Substitutions in a minibinder against 15-hydroxyprostaglandin dehydrogenase

The target, a gastropod NAD(+)-dependent 15-hydroxyprostaglandin dehydrogenase: MSVANKVAMVTGAAQGIGRAASEVLLKNGASVMLADMNEMQGASTLADLSQQFGKSRVAFVKCDITKQDQLDAAFATTKSTLGGIDIVFNNAGIGDEGNGWELTVDVNVKGTMKATKTALDHLRKDKGGRGGVIVNMASMAGLNPNPCGPVYCATKAAVIMFSRCWAMNPDVSANGVRINVLAPAFVDTDLLKGLQGGAGINRPDIAAKMVQMVGVMSVEQLAEAFMELVTDDTKTNAVLTISANTGKAYYGQ

The starting binder, 66 residues long: RRRRRLTIDEEMQMFFERVQAFEEARREAGLDGEDPEEAFNEFADNFIRKFEKYRRTGDLDVLEAD

Here is the predicted structure of the unmutated complex.
């Protein structure tokens, strides 16, 4: 599937993987709604991408994915501003294991679940949509237990299971929607920098050595993996894993 | 048995199993209070060196514990 003239909504789009995915979508002819709760960073990213790709193809909406009313507004604004919605990348996530661990659950689990259910209401043909694809950002942490980040691991496992449950629902596929999961190891992002700084994780010394051993990918590599899940119409109920040293693989195959 | 490349899952599990074994061995020897940060770093750096050699050669035998 070409993304030319398609409309994408990307959460966590002000920076990191979300920004990189938005850039690749724009480069390939899509229009993109950048959704993020950080208004200042979002405005900066919007300015950069508008200059590069034109003002009519990119927009920004402030959205806290834990708030249903903000999700509803973000989807409505995407449709009214950009003319529809075909691609949803649920990429927003955080990794606090300390005093903010409950917020990590609220964002990664409840927020992603709300965003996915809201996306289904807008994409499904029987609900007035035009079909499309949802990609949910998980992690290798959702597939492999590790002692350093038990909350993060649990939340990413929940995202994977939830996504697979919806992807196998015959009413979803019958109404033109694919759902896939992207599950990377370590990527050069502010999330990783927080982890390396000991953001309330268990045994940050073990975590630092694990990162060194596994290696760190660029956000551009993740944007390319995201595009594979979007453009390959044969991919539904897929979990794409990727790491610096072992490359891409579809989990369970 | 044929040689094969480890998956990322297997790499991460091997690392955590080796860390667990290292720390259990130190507790059993009564050494767990002696320079724990230095001891862990020395162990981890040595394992990473062996792992990098495995990555270059494909030779799983270089990852043998001891």
């Amino acid at each position: 599937m070409s993304v030319a003239n398609k409309v994408a909504m990307v959460t966590g789009a002000a920076q990191g993987i979300g920004r990189a995915a938005s850039e690749v979508l724009l480069k390939n002819g899509a229009s993109v709604m950048l959704a993020d709760m950080n208004e200042m960073q979002g405005a900066s990213t919007l300015a950069d991408l508008s200059q590069q790709f034109g003002k009519s193809r990119v927009a920004f909406v402030k959205c806290d994915i834990t708030k249903q009313d903000q999700l509803d507004a973000a989807f409505a604004t995407t449709k009214s501003t950009l003319g529809g919605i075909d691609i949803v990348f649920n990429n927003a996530g955080i990794g606090d294991e300390g005093n903010g661990w409950e917020l990590t659950v609220d964002v990664n689990v409840k927020g992603t679940m709300k965003a996915t259910k809201t996306a289904l209401d807008h994409l499904r043909k029987d609900k007035g949509g035009r079909g499309g694809v949802i990609v949910n950002m998980a992690s290798m942490a959702g597939l492999n237990p590790n002692p350093c980040g038990p909350v993060y691991c649990a939340t990413k496992a929940a995202v994977i299971m939830f996504s697979r449950c919806w992807a196998m629902n015959p009413d979803v596929s019958a109404n033109g929607v694919r759902i896939n999961v992207l599950a990377p190891a370590f990527v050069d992002t502010d999330l990783l920098k927080g982890l390396q700084g000991g953001a309330g994780i268990n045994r940050p010394d073990i975590a630092a050595k694990m990162v060194q051993m596994v290696g760190v990918m660029s956000v551009e590599q993740l944007a390319e993996a995201f595009m594979e899940l979007v453009t390959d119409d044969t991919k539904t109920n897929a979990v794409l894993t990727i790491s610096a040293n072992t490359g891409k693989a579809y989990y369970g195959q | 048995r044929r040689r094969r490349r480890l998956t990322i899952d297997e790499e991460m599990q091997m690392f955590f199993e080796r860390v667990q074994a290292f720390e259990e061995a130190r507790r059993e020897a009564g050494l767990d209070g002696e320079d724990p940060e230095e001891a862990f770093n020395e162990f981890a750096d040595n394992f990473i060196r062996k792992f990098e050699k495995y990555r270059r050669t494909g030779d799983l035998d270089v990852l043998e514990a001891d």

The binder lays two helices against a target helix bearing Ile206, Lys209, Met210, Met213 and Val214. Its first helix also reaches the target's Met140, the loop from Asn144 to Pro147, and Arg203. Every target residue named here is numbered 140 or higher, and lower numbers belong to the binder.

All structures and effects come from computer prediction, and none has been confirmed by experiment. Each design is compared with the parent sequence, the best found up to that point, and only an improvement replaces it.

Could Ile8Ala boost the binder's predicted affinity for the target? Yes, it likely boosts binding. In the first helix, Ile8 rests against the target's Met140, Val214 and Ser243. Alanine keeps Met140 and trades the others for Thr246. A smaller side chain may let the helix settle more comfortably here. Ala8 joins the parent sequence.

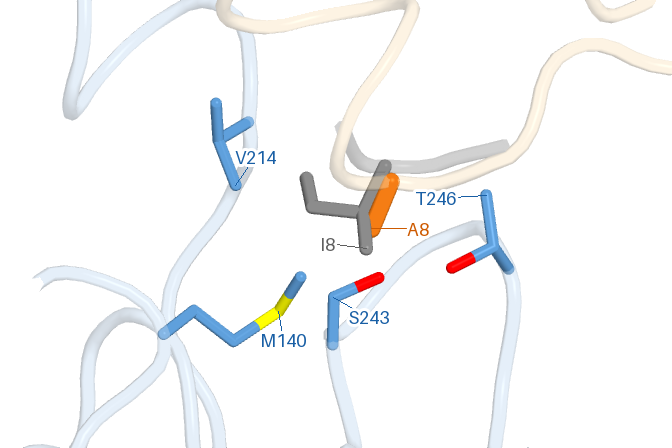
Ile8Ala beside target Met140, Val214, Ser243 and Thr246, with the old side chain gray, the new one orange and the target's residues blue. The close-ups each come from a single predicted structure, whose polar contacts are dashed; some don't hold up in repeat predictions, and the text doesn't count them.

Does predicted binding get worse or better with Glu11Gln and Met12Gln? Worse, most likely. In the first helix, Glu11 only grazes the target, whereas Gln11 hydrogen bonds to its Asn245. Gln12 keeps methionine's contacts with target Met210 and Val214 but loses Met140, and the binder's Phe15 leaves Ile206. A polar amide among greasy side chains may cost more than the new bond repays.

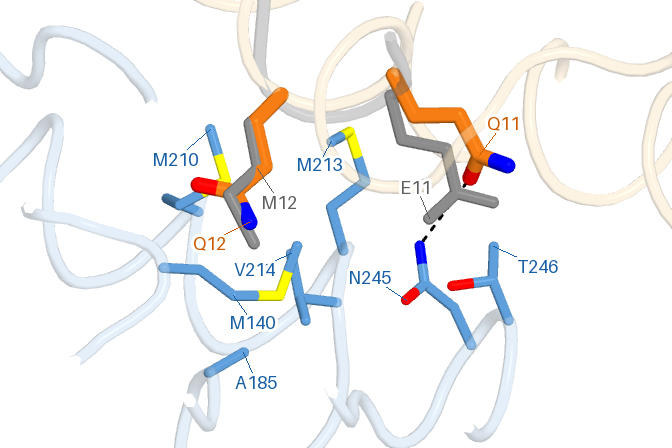
Met12Gln and Glu11Gln near target Met140, Met210, Val214 and Asn245.

Any predicted binding penalty from Ala44Leu? Yes, a large one. Both residues touch the target's Lys209 from the second helix, but with leucine present the binder's Phe40 loses that lysine. The extra bulk probably crowds a closely fitted spot, so the parent sequence keeps alanine.

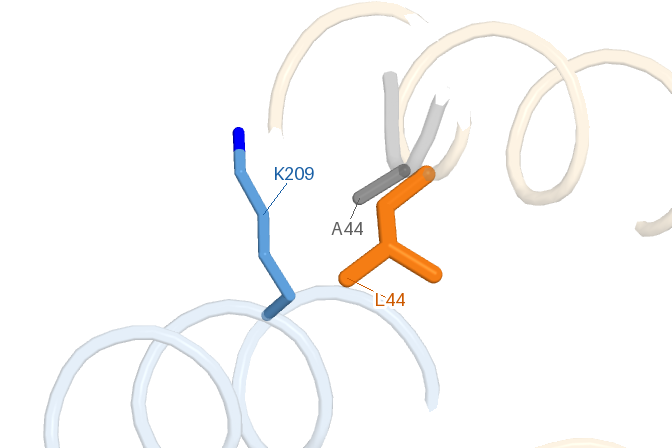
Ala44Leu beside target Lys209.

Is the design with Asp9Asn, Val19Glu and Glu23Asn predicted to bind more tightly than the parent sequence? No; modelled binding is far weaker, and no reliable bound arrangement emerges. In the parent's first helix, Asp9 hydrogen bonds to target Asn144, Val19 touches Ile206, and Glu23 forms a salt bridge with Arg203. Placing a charge against Ile206 and removing the salt bridge are both plausible causes, but they cannot be separated here.

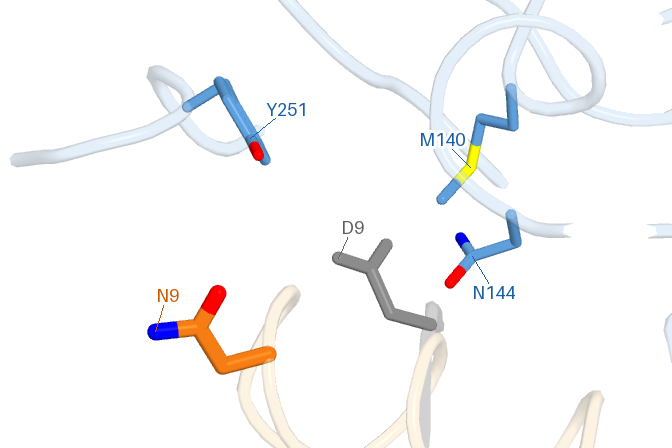
Asp9Asn, laid onto the earlier design's pose, near target Met140, Asn144 and Tyr251.

Could Phe15Trp, Phe16Asn and Asn41Trp raise the predicted affinity? No, they likely reduce it greatly, and the model cannot place the binder with confidence. In the parent, Phe15 lies against target Ile206, Lys209, Met210 and Met213, while Phe16 covers Asn146, Pro147, Ile206 and Met210. Asn41 meets Lys209 from the second helix. The tryptophans may be too large, and asparagine would cover a nonpolar patch poorly.

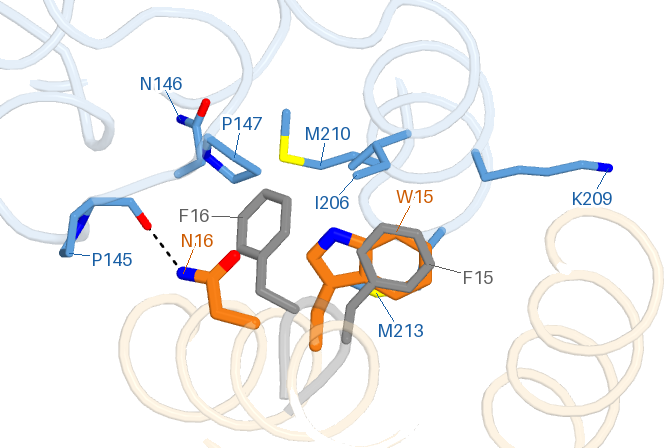
Phe15Trp and Phe16Asn near target Pro147, Ile206, Met210 and Met213.

Is binding expected to get worse or better with Glu23Asn and Phe40Trp? Much worse, most likely. Asn23 gives up the salt bridge to target Arg203 and finds no lasting partner. Trp40, in the second helix, touches Asp205, Ile206 and Lys209 just as phenylalanine does. Elsewhere, Ala8 loses Thr246 and Val19 loses Ile206. Both designs containing Glu23Asn fare badly, which suggests that the salt bridge matters, though the larger ring could also displace the binder.

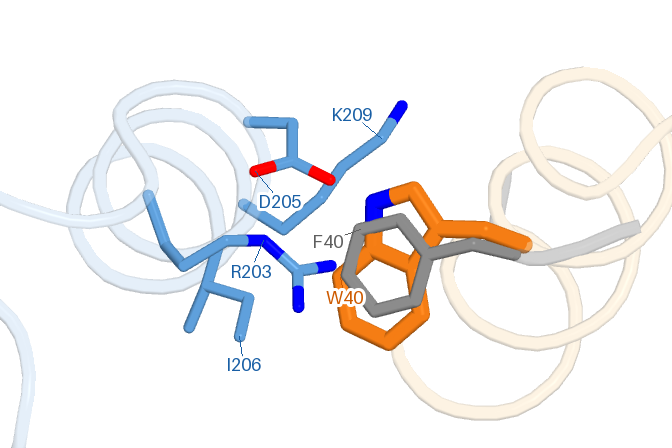
Phe40Trp near target Arg203, Asp205, Ile206 and Lys209.

Any computed binding penalty from Thr7Ser and Asp9Leu? None; they bring a bonus. Position 7, in the loop before the first helix, only brushes target Thr246 either way. Asp9 contacts Asn144 alone, whereas Leu9 nestles among Met140, Leu143, Asn144 and Tyr251, with a backbone hydrogen bond to Asn144. The binder's Met12 also gains Ala185. Filling this largely hydrophobic pocket is the likelier source of the gain, although the substitutions are not tested apart. Both enter the parent sequence.

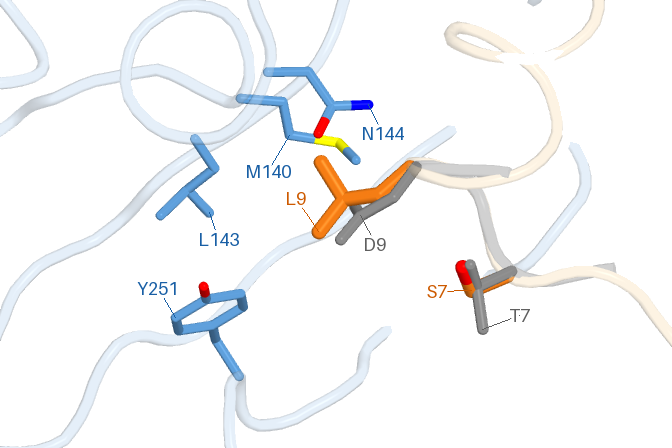
Asp9Leu and Thr7Ser, with target Met140, Leu143, Asn144 and Tyr251.

Does the design with Pro36Leu, Phe51Met and Arg56Ala bind more tightly in the model than the parent sequence? Yes, it is predicted to bind more tightly. All three lie in the second helix. Positions 36 and 56 have no stable target contact before or after, and Met51 touches target Met213 as phenylalanine does. Elsewhere, Glu11 gains a hydrogen bond to Asn245, Met12 loses Ala185, and Arg27 approaches the similarly charged Arg203. These contacts do not clearly explain the gain. All three substitutions are carried forward.

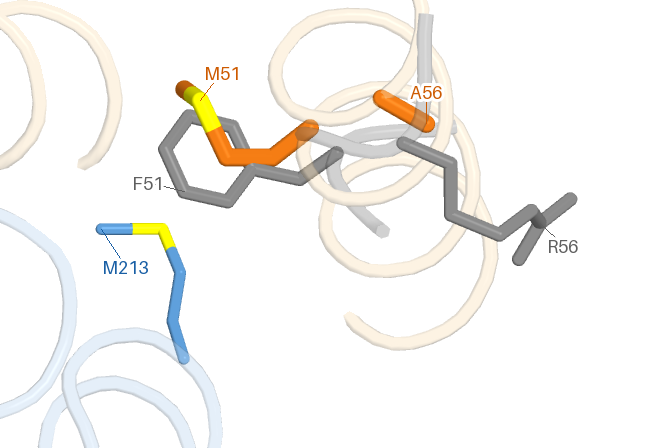
Phe51Met and Arg56Ala, with target Met213.

Could Ala8Ile, Glu11Met and Ile48Val strengthen predicted binding? No, they likely weaken it. Ile8 adds contact with target Val214, but Met11 cannot keep the hydrogen bond to Asn245. In the second helix, the shorter Val48 holds Gln212 and Met213 yet loses Lys209. Met12 also slips from Met140, and Asn41 from Lys209. The result fits the earlier preference for alanine at position 8, though any of the three could contribute.

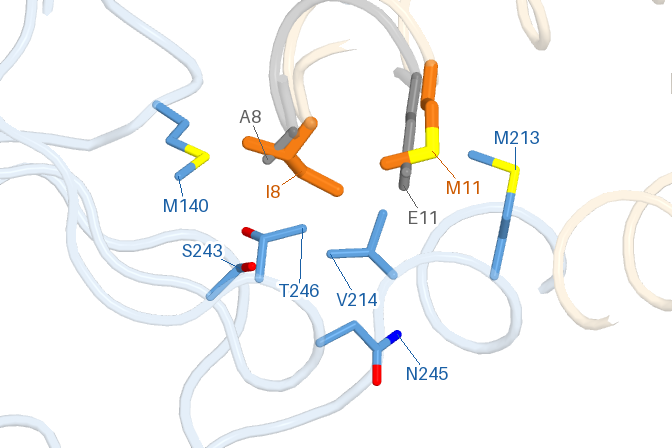
Ala8Ile and Glu11Met near target Met140, Val214, Asn245 and Thr246.

Do Glu11Asp, Arg27Met and Phe47Asp make modelled binding worse or better? Far worse, most likely. Asp11 preserves the hydrogen bond to target Asn245, and Met27 removes a positive charge near Arg203, so both look harmless. Asp47, however, abandons the contact that phenylalanine makes with Met213 from the second helix, and Asn41 and Ile48 lose Lys209. Replacing a hydrophobic ring with a short acid is the leading suspect.

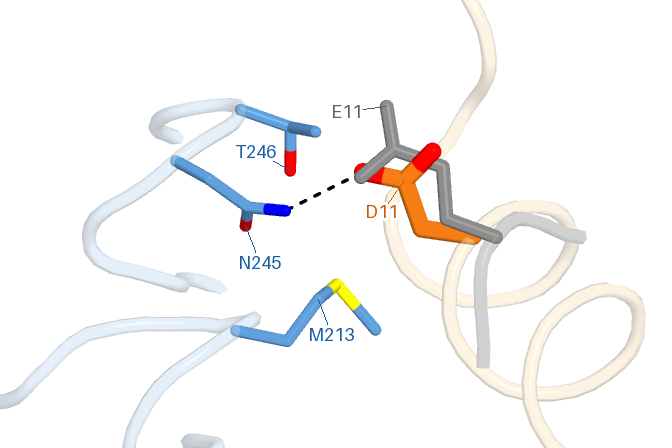
Glu11Asp near target Met213, Asn245 and Thr246.

Any predicted penalty from Ser7Thr, Glu10Asp and Glu11Phe? Yes, a heavy one. Thr7 gains target Ala249, while Asp10 loses a faint contact with Asn144. Phe11 exchanges the Asn245 hydrogen bond for contact with Thr246. Although Arg55 gains a hydrogen bond to the backbone of Asn245, Phe15 loses Lys209 and Met210, and Val19 loses Ile206. The new ring may lever the first helix away from its hydrophobic partners.

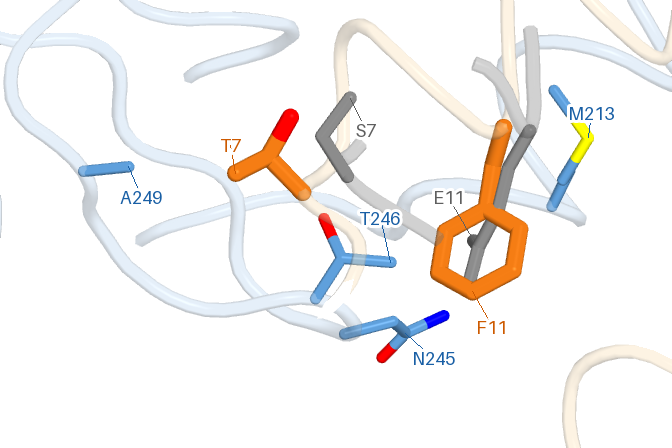
Glu11Phe and Ser7Thr near target Asn245, Thr246 and Ala249.

Is the design with Ala8Ser and Val19Ile expected to bind more tightly than the parent sequence? No; predicted binding is weaker. Ser8 hydrogen bonds to target Ser243 and Asn245 and keeps Thr246, but loses Met140. Ile19 touches Ile206 just as valine does. The new bonds may not repay the cost of stripping water from a hydroxyl, or the larger Ile19 may fit less well.

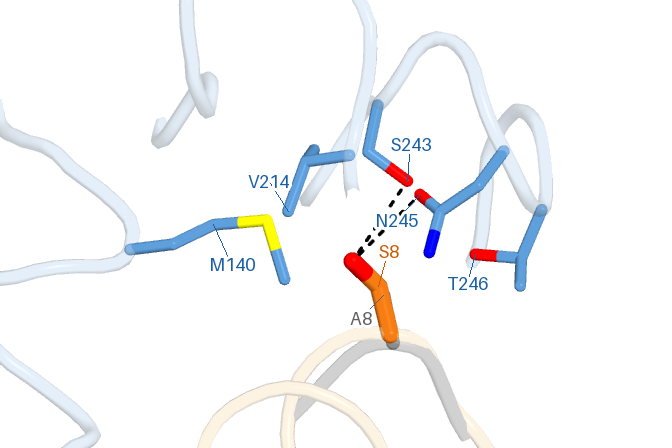
Ala8Ser near target Met140, Ser243, Asn245 and Thr246.

Could Leu9Pro and Asn41His boost the computed affinity? No, they likely reduce it. His41 keeps asparagine's contact with target Lys209. Pro9 still touches Met140 and Asn144, but loses Leu143, Tyr251 and the backbone hydrogen bond. Proline's short ring and lack of an amide hydrogen plausibly account for those losses.

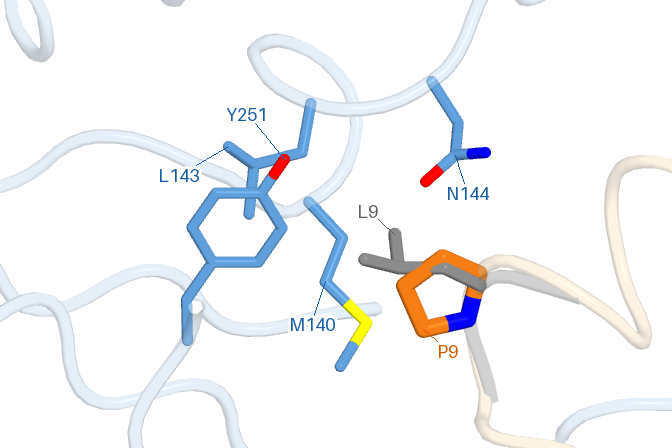
Leu9Pro near target Met140, Leu143, Asn144 and Tyr251.

Does predicted binding get worse or better with Phe16Leu? Most likely neither. Leucine retains target Pro147 and Met210 while giving up Asn146 and Ile206, and Glu11 loses its hydrogen bond to Asn245. A smaller hydrophobic side chain apparently suffices here, and that hydrogen bond seems dispensable. With no gain, the parent sequence keeps Phe16.

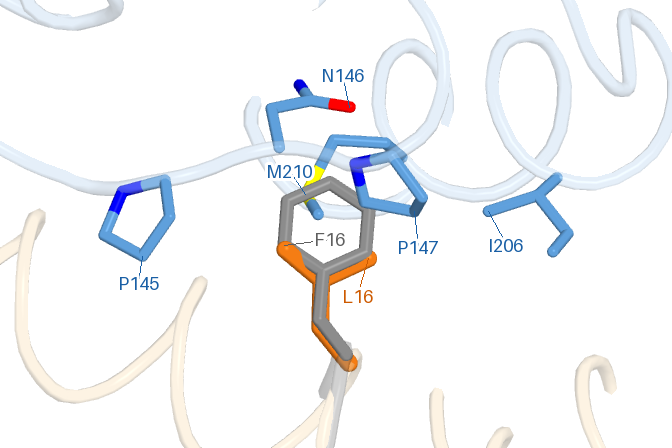
Phe16Leu near target Asn146, Pro147, Ile206 and Met210.

Any modelled binding penalty from Leu9Phe, Glu11Trp and Ile48Lys? Yes, a severe one, leaving no trustworthy structure of the complex. In the parent, Leu9 fills the pocket by target Met140 and Tyr251, Glu11 bonds to Asn245, and Ile48 rests on Lys209, Gln212 and Met213. The larger rings may not fit, and Lys48 would bring a positive charge close to Lys209. The individual effects remain unknown.

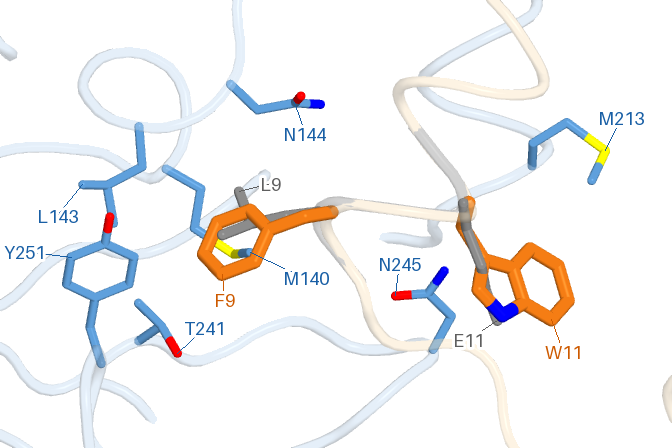
Leu9Phe and Glu11Trp near target Met140, Leu143, Asn245 and Tyr251.

Does the design with Leu9Glu and Met12Phe have a higher predicted affinity than the parent sequence? No; binding is expected to be far weaker. Glu9 touches only target Asn144, giving up the rest of leucine's pocket and the backbone hydrogen bond. Phe12 keeps Met210 and Val214 but trades Met140 for Asn144. Met51 also loses Met213, and Arg27 moves away from Arg203. An acid seems ill suited to the pocket, as with Asp9, though the rigid ring may share the blame.

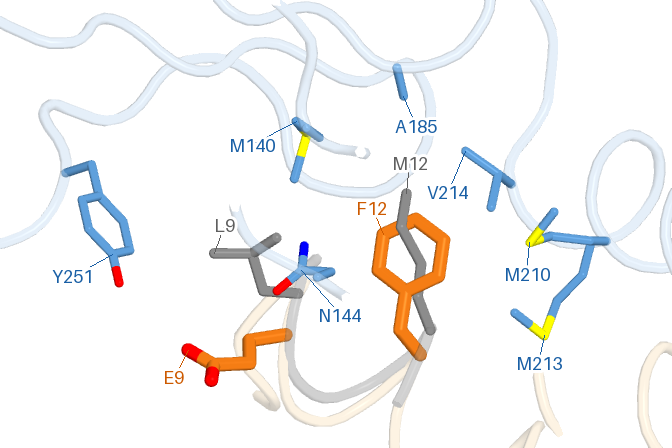
Met12Phe and Leu9Glu near target Met140, Asn144, Met210, Val214 and Tyr251.

Could Arg3Leu improve predicted binding? No, it likely reduces it. Neither residue makes a lasting target contact from the binder's opening loop. Even so, Leu9 loses its contact and backbone hydrogen bond with target Asn144, and Asn41 loses Lys209. The contacts do not reveal how this distant change has that effect.

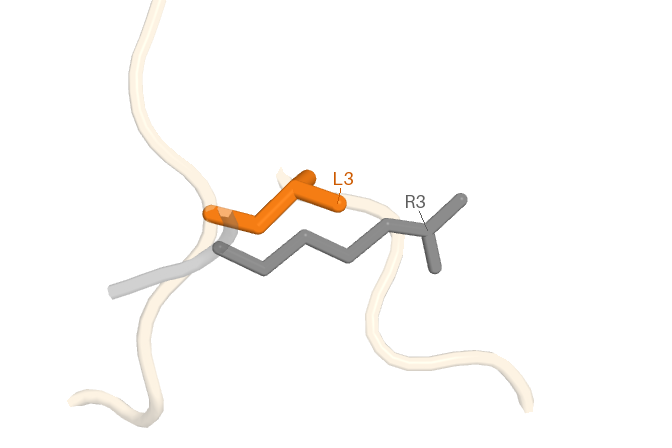
Arg3Leu, with no target residue close enough to be drawn.

The best design overall carries Thr7Ser, Ile8Ala, Asp9Leu, Pro36Leu, Phe51Met and Arg56Ala. It is predicted to bind far better than the starting binder, with a confidently modelled interface.

Its sequence: RRRRRLSALEEMQMFFERVQAFEEARREAGLDGEDLEEAFNEFADNFIRKMEKYRATGDLDVLEAD

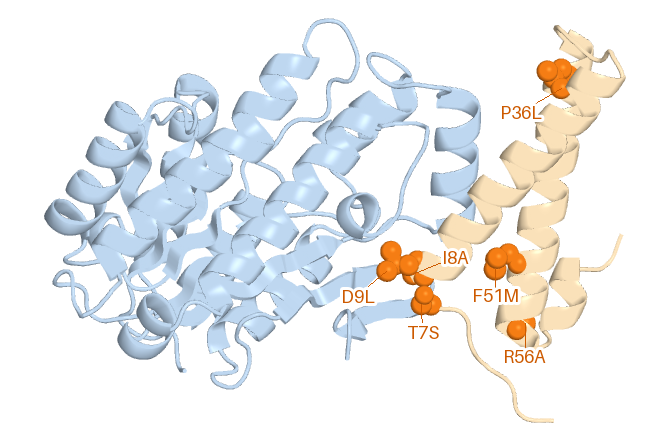
The whole final complex, with the target pale blue, the binder pale orange and the side chains that differ from the start as orange spheres.

For this target, the predictions favor closely fitted hydrophobic side chains. On the binder's first helix, that means a small alanine at 8 against target Met140, leucine at 9 in the pocket of Met140, Leu143 and Tyr251, and methionine at 12. Phe15, Val19 and either phenylalanine or leucine at 16 cover the stretch from target Ile206 to Met213. On the second helix, Phe40 and a small Ala44 meet target Lys209, while Phe47, Ile48 and Met51 surround Met213.

The favored design also keeps polar partners around this patch: Glu23 for target Arg203, Asp45 for Lys209, Arg55 for the backbone of Met213, and Glu11 for Asn245. The Asp45 and Arg55 pairings are never tested by substitution.

The predictions argue against added bulk at 8 and 44 and, less directly, against large rings at 11 and polar or charged residues at 9, 12, 16, 19, 47 and 48. Those latter warnings rest on substitutions made in groups. An extra hydrogen bond does not guarantee better predicted binding, and even a residue away from the interface, such as Arg3, can matter.